The starting design was a 63-residue minibinder modeled against a largely helical surface of its target, a RelE/ParE family toxin from a type II toxin-antitoxin system. All structures here were computed, so read every effect on binding as a prediction, not a measurement.

Target sequence: MEFTVEYYETVAGRCPVREFLDALLASDPDDCAAIFAGLAKLRSRQAHREPLAKALGGGLFELRHVGKLNTRVLWFFMKGRRIVAVHGIRNKGQAIAPRDITTARERMHDWQERMT

Starting binder sequence: QVPEPSPDEILDLFFAPMGRQRRLFEEFRASLSPEDRAKIASLAPEGAFLEQVRLFKAWLAAR

Structure prediction before any mutation:
């Protein structure tokens, strides 16, 4: 695998993406499995383009699940060929809400500061 | 073309954020009946992942 995939953790050690995915597993297991499979695909450089991945600007990307629901996971590239998942979004419409972008950017900057 | 991930690659992502249950999961997989192993092997990767998680949760509840 060309890249590794890891999850953002708060200073307290919580993992918001894991919490999101645990809830998704309980409510929509097929969608959850598809998201974990999508995260595994991101380990390959070939997945870093449409339709699986889309750039959002400012170093943020989205992993999209095209199916029953529009579940999205926001992520970014860290040095050392590391991909860091920071925020999960339930199907809320076509556009990602500004609040979700703000949350993802805050987590990206937090992780970059703590883990570089 | 993006390679289809194996069930084990999907499970790695499932357990990575909180690795505490990984040792218990390995114990569970060692206990699988031949029937359950055959069913899991017959499923597509996402289905095999889900079935193993379902069986693992049942195994934990029965401990």
């Amino acid at each position: 695998m060309e890249f590794t995939v890891e999850y953002y953790e708060t200073v307290a050690g919580r993992c918001p993406v894991r919490e999101f995915l645990d809830a998704l597993l309980a409510s929509d297991p097929d969608d959850c499995a598809a998201i974990f499979a999508g995260l595994a695909k991101l380990r390959s450089r070939q997945a870093h383009r449409e339709p699986l991945a889309k750039a959002l600007g400012g170093g943020l990307f989205e992993l999209r699940h095209v199916g029953k629901l529009n579940t999205r996971v926001l992520w970014f590239f860290m040095k050392g060929r590391r991909i860091v998942a920071v925020h999960g979004i339930r199907n809320k419409g076509q556009a990602i809400a500004p609040r979700d972008i703000t949350t993802a950017r805050e987590r990206m900057h937090d992780w970059q500061e703590r883990m570089t | 073309q993006v390679p289809e991930p194996s069930p084990d690659e999907i499970l790695d992502l499932f357990f990575a954020p909180m690795g505490r249950q990984r040792r218990l999961f390995e114990e569970f997989r060692a206990s699988l009946s031949p029937e359950d192993r055959a069913k899991i092997a017959s499923l597509a990767p996402e289905g095999a992942f889900l079935e193993q998680v379902r069986l693992f949760k049942a195994w934990l509840a029965a401990r």

From the binder's opening loop, Val2 lay against target Lys41, Gln46 and Ala47, and Pro5 against Ala37, Ala40 and Lys41. Binder helix 1 laid Ile10, Leu13 and Phe14 across a mostly nonpolar patch around target Phe36, and its backbone hydrogen-bonded to target Tyr7 and Arg18. Pro17, in the following loop, rested on that same tyrosine and arginine. From binder helix 4, Glu46, Phe49 and Leu50 gathered around target Ala33.

## Mutant 1: M18E

Binder Met18, a loop residue with no lasting target contact, became glutamate. The M18E mutant was predicted to bind far less tightly than the starting design, which remained the current lead. No reliable bound arrangement emerged. The methionine's contacts did not explain the loss, though the loop may have tolerated a negative charge poorly.

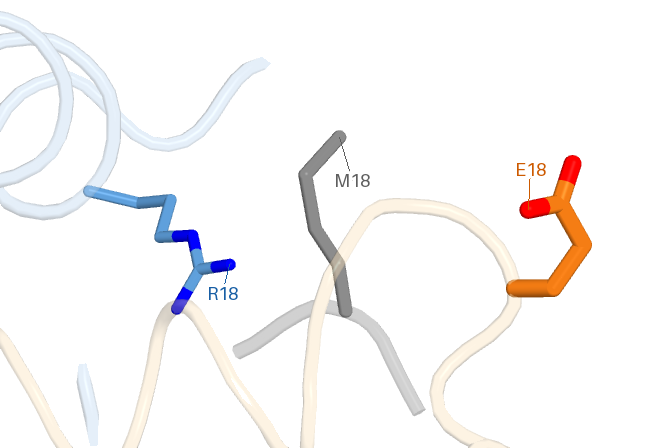
M18E laid onto the earlier design's pose near target Arg18, with the old side chain in gray, the new one in orange and the target in blue. Here and below, any dashes link polar atoms that lie close in one sampled model; the text counts only contacts that most of the models share.

## Mutant 2: F14I

Isoleucine replaced binder Phe14, which had nestled against target Arg18, Leu25 and Phe36. The replacement sharply lowered predicted affinity and was dropped. The mutant could not be placed on the target with confidence. A shorter, branched side chain probably could not fill the space of a flat aromatic ring, despite being hydrophobic too.

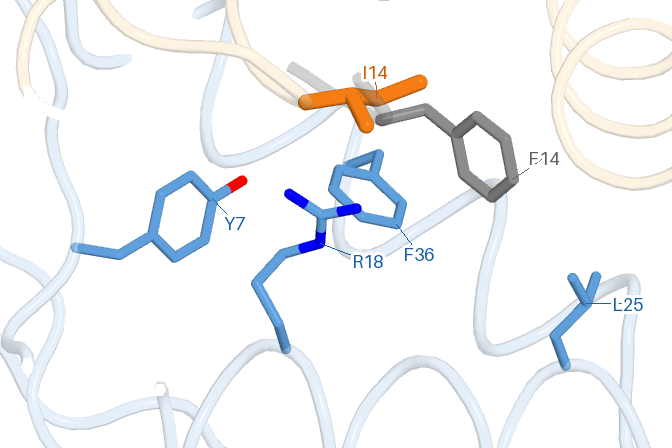
F14I with target Tyr7, Arg18, Leu25 and Phe36.

## Mutant 3: E46V

Binder Glu46, which stretched across target Ala33, Ala34 and Ala37, became valine. In silico, affinity was on par with the current lead, which stayed in place. Valine only grazed Ala33 and Ala37. Elsewhere, backbone hydrogen bonds appeared from binder Glu9 to target Arg43 and from binder Ala16 to target Arg18, while binder Phe14 stopped packing against Arg18. These gains and losses may have canceled.

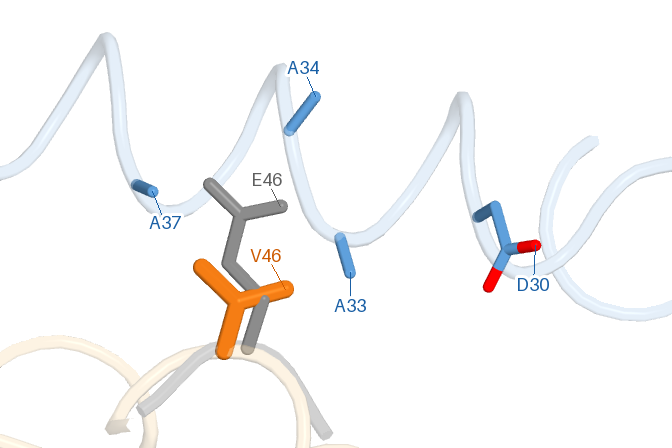
E46V with target Asp30, Ala33, Ala34 and Ala37.

## Mutant 4: F49D

Aspartate replaced binder Phe49, whose ring reached from helix 4 to target Ala33 and Phe36. The F49D mutant was expected to bind much more weakly than the current lead and was set aside. Its position on the target was uncertain. Burying a carboxylate against nonpolar groups costs it its water shell, which likely compounded the loss of the ring.

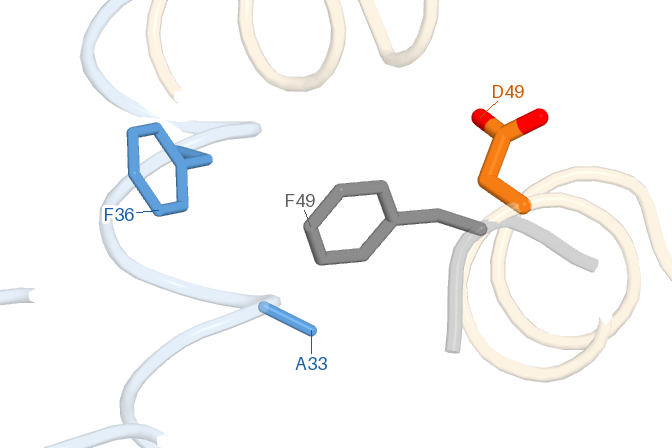
F49D laid onto the earlier design's pose, with target Ala33 and Phe36.

## Mutant 5: E46R

Binder Glu46, lying over target Ala33, Ala34 and Ala37, was this time exchanged for arginine. The replacement raised predicted affinity, and the mutant became the current lead. Arginine still covered those alanines, although it brought a like charge near target Lys41, and binder Glu4 gained a salt bridge to that lysine. Since valine had removed the negative charge without benefit, arginine's long stem or the new bridge probably contributed.

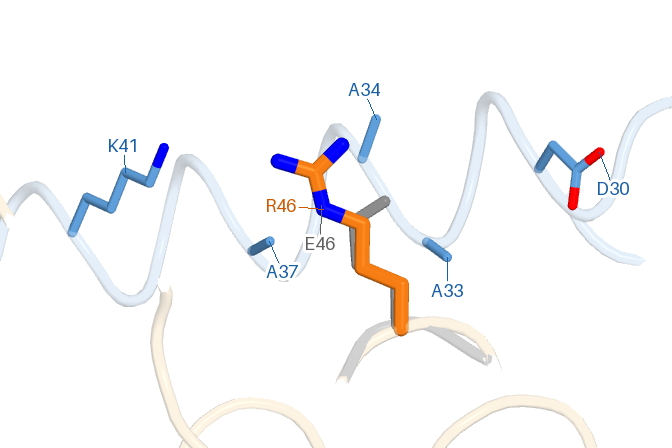
E46R with target Asp30, Ala33, Ala34, Ala37 and Lys41.

## Mutant 6: F14G

With Arg46 carried forward, binder Phe14 became glycine, removing the side chain that met target Arg18, Leu25 and Phe36. Computed affinity fell steeply relative to the current lead, so phenylalanine stayed. The backbone hydrogen bond to Arg18 survived, but the packing vanished, suggesting that the ring supplied much of this position's value.

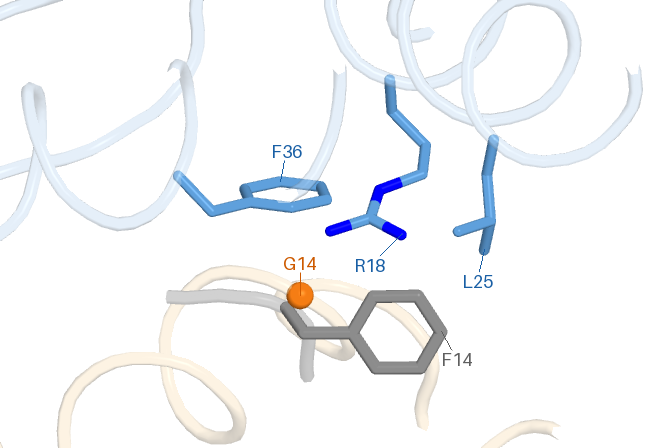
F14G with target Arg18, Leu25 and Phe36.

## Mutant 7: F14I

Isoleucine again replaced binder Phe14 at its seat on target Arg18, Leu25 and Phe36, now in a binder carrying Arg46. The mutant was predicted to bind far less tightly than the current lead and was discarded. Once more, no dependable placement was found. The change in helix 4 apparently could not compensate for a missing ring in helix 1.

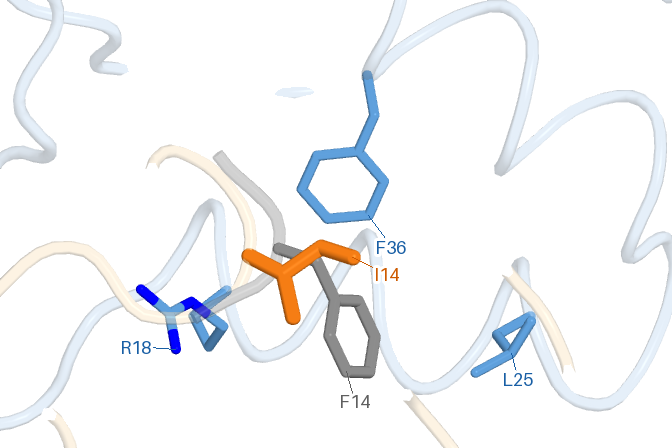
F14I with target Arg18, Leu25 and Phe36.

## Mutant 8: P5V

Binder Pro5, in the opening loop against target Ala37, Ala40 and Lys41, became valine. This lowered modeled affinity and was not kept. Valine touched the same residues, but packing was lost between binder Val2 and target Gln46, binder Phe14 and target Arg18, and binder Arg46 and target Ala37. Proline restricts the backbone, so it may have held other parts of the interface in position.

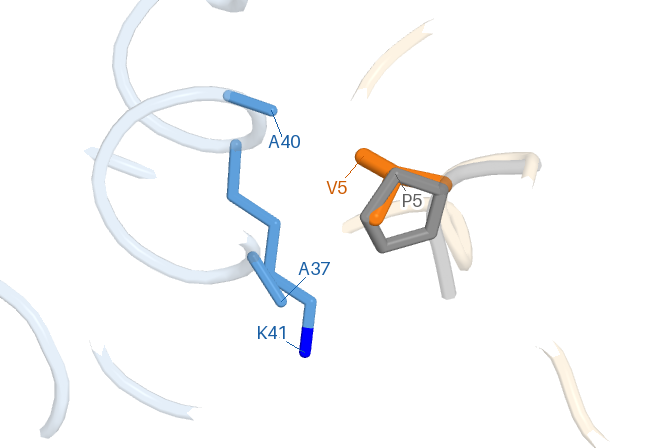
P5V with target Ala37, Ala40 and Lys41.

## Mutant 9: E9D

Binder Glu9, in helix 1, only brushed target Met1, Ala40 and Arg43 before being shortened to aspartate. In silico, the mutant's affinity roughly matched the current lead's, and glutamate was retained. Asp9 settled against Arg43 and formed a salt bridge with it. Charge pairs at a surface compete with water, which may be why this one brought no clear gain.

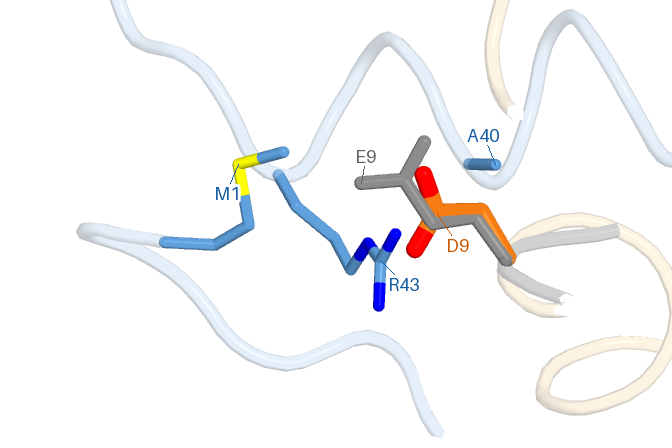
E9D with target Met1, Ala40 and Arg43.

## Mutant 10: V53S

Serine replaced binder Val53, a helix 4 residue in glancing contact with target Leu25. The V53S mutant was expected to bind far more weakly than the current lead and was dropped. Serine made no persistent target contact. So small a change at the interface hardly explained the outcome; valine may instead have supported the binder's own hydrophobic packing.

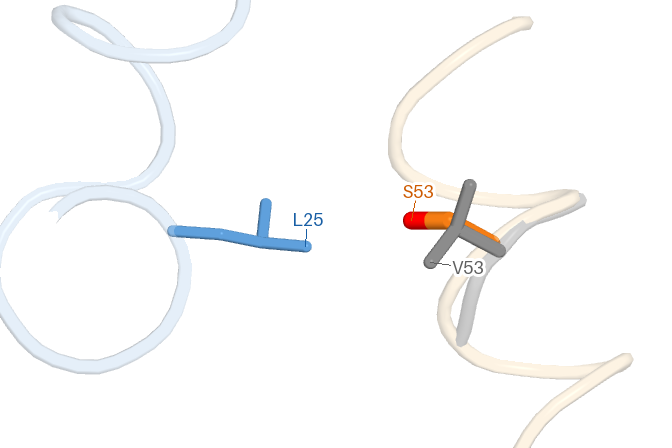
V53S with target Leu25.

## Mutant 11: K57R

Farther along helix 4, binder Lys57, which skimmed target Leu25, became arginine. The replacement left predicted affinity essentially unchanged and was not carried forward. Arginine met Leu25 just as lightly. Both side chains are long and positive, and the rim of the interface seemed not to distinguish them.

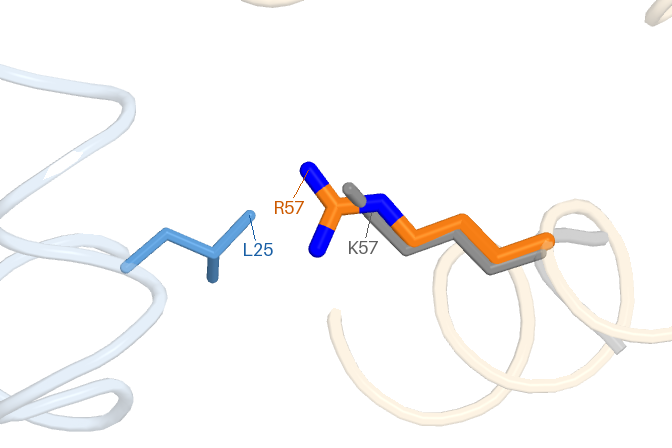
K57R with target Leu25.

## Mutant 12: P45A

Alanine replaced binder Pro45, a helix 4 residue without a consistent target contact. Computed affinity was level with that of the current lead, which kept its place. Alanine did not engage the target either, although binder Glu9 gained a salt bridge to target Arg43. As with E9D, that pairing appeared to add little.

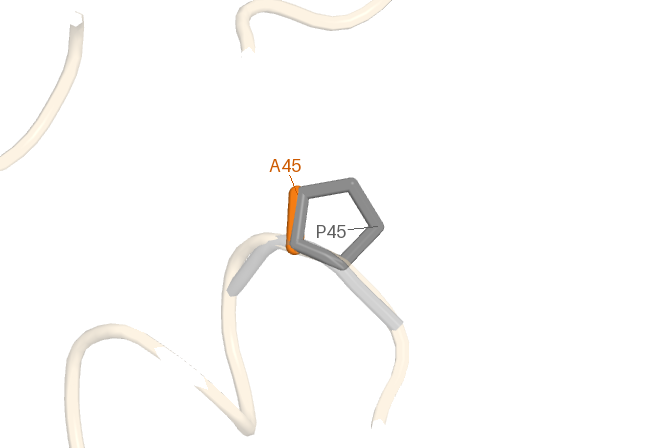
P45A, with no target residue near enough to be drawn.

## Mutant 13: L13V

Binder Leu13, tucked against target Val5, Leu39, Ala40 and Arg43, was trimmed to valine. The L13V mutant was predicted to bind more tightly than the current lead and took over that role. Valine preserved those contacts and the backbone hydrogen bond to target Tyr7, while the bridge from binder Glu4 to target Lys41 disappeared. The contacts did not account for the gain, but the more compact side chain may have fitted with less strain.

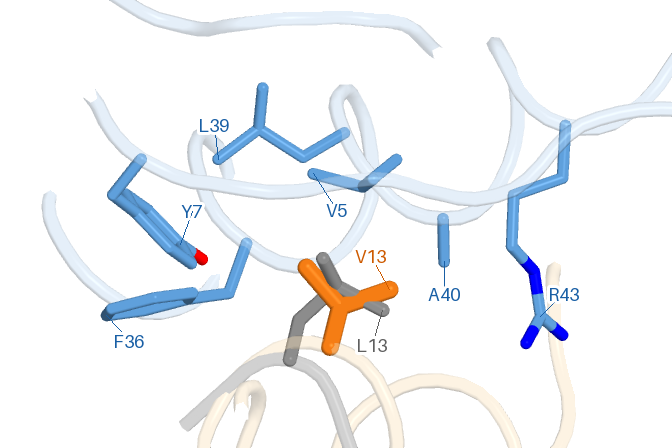
L13V with target Val5, Tyr7, Phe36, Leu39, Ala40 and Arg43.

## Mutant 14: E9D

In the binder carrying Val13 and Arg46, aspartate again replaced Glu9, still in light contact with target Met1, Ala40 and Arg43. The replacement kept modeled affinity about where it was, and the current lead stood. Asp9 again formed a salt bridge with Arg43, further suggesting that a new bridge need not bring a net benefit.

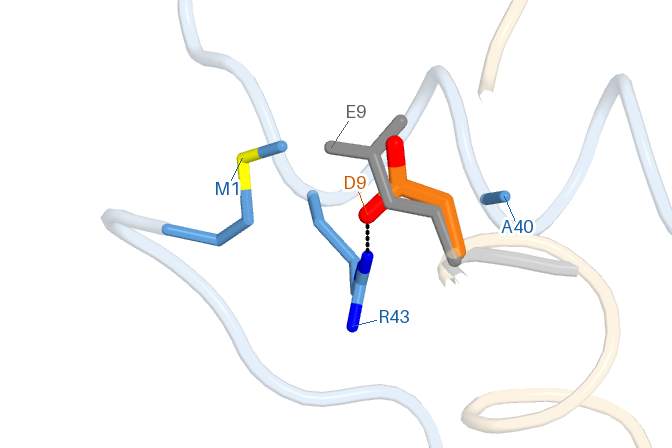
E9D with target Met1, Ala40 and Arg43.

## Mutant 15: F14Y

Tyrosine replaced binder Phe14, adding a hydroxyl to the ring that lay against target Arg18, Leu25 and Phe36. In silico, affinity was comparable to the current lead's, so phenylalanine remained. Tyrosine lost contact with Leu25 but kept the rest of the packing and the backbone hydrogen bond to Arg18. Set beside isoleucine and glycine, it pointed to the aromatic ring as the important feature.

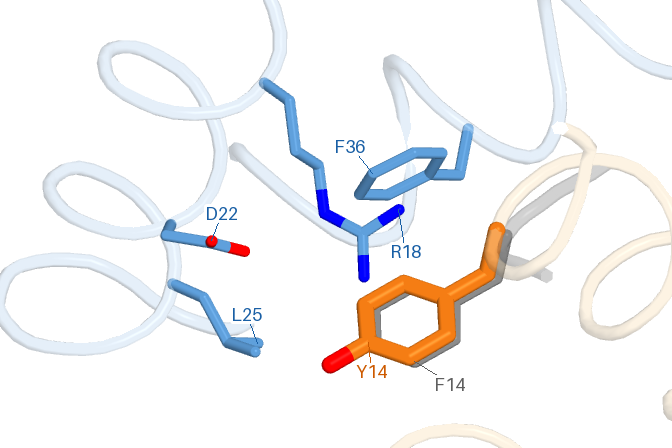
F14Y with target Arg18, Asp22, Leu25 and Phe36.

## Mutant 16: P17G

Binder Pro17 became glycine. This loop residue had rested on target Tyr7 and Arg18 at the start but had no stable target contact in the current lead. The P17G mutant was expected to bind more tightly and was adopted. Glycine made no lasting contact itself. However, binder Ala16 gained a backbone hydrogen bond to target Arg18 and binder Glu4 regained its bridge to target Lys41, while binder Phe14 lost its packing against target Arg18 and Leu25. Glycine's flexibility plausibly let the loop settle into a more favorable shape.

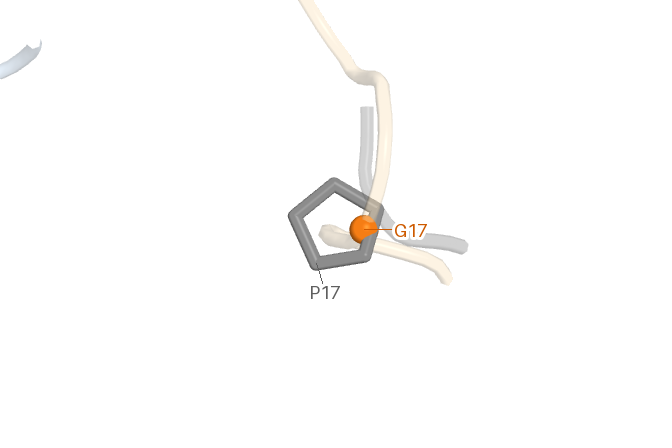
P17G, with no target residue near enough to be drawn.

## The resulting design and the target's preferences

The best design overall combined E46R, L13V and P17G. It was predicted to bind far better than the starting design, and its interface was modeled with confidence.

Final binder sequence: QVPEPSPDEILDVFFAGMGRQRRLFEEFRASLSPEDRAKIASLAPRGAFLEQVRLFKAWLAAR

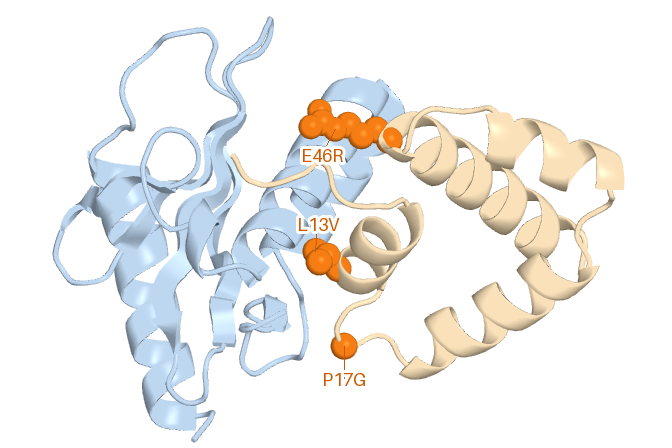
The whole final complex, with the target in pale blue, the binder in pale orange and side chains that differ from the start as orange spheres.

The predictions favored nonpolar coverage of the target helix bearing Ala33, Phe36, Ala37 and Ala40. In binder helix 1, that meant an aromatic ring at position 14 and a compact valine at 13, alongside Ile10 and backbone hydrogen bonds to target Tyr7 and Arg18. In binder helix 4, they favored phenylalanine at 49, valine at 53, and arginine over glutamate or valine at 46. The binder's loops did best with rigid proline at 5, flexible glycine at 17 and methionine at 18, which ended up against target Arg18. Binder Val2, Ile10 and Leu50 also lined the interface, but were never varied.

Conservative replacements at binder positions 9 and 57, and alanine at 45, made little predicted difference. The models argued most strongly against removing the ring at 14, putting an acidic side chain at 18 or 49, and placing a small polar residue at 53.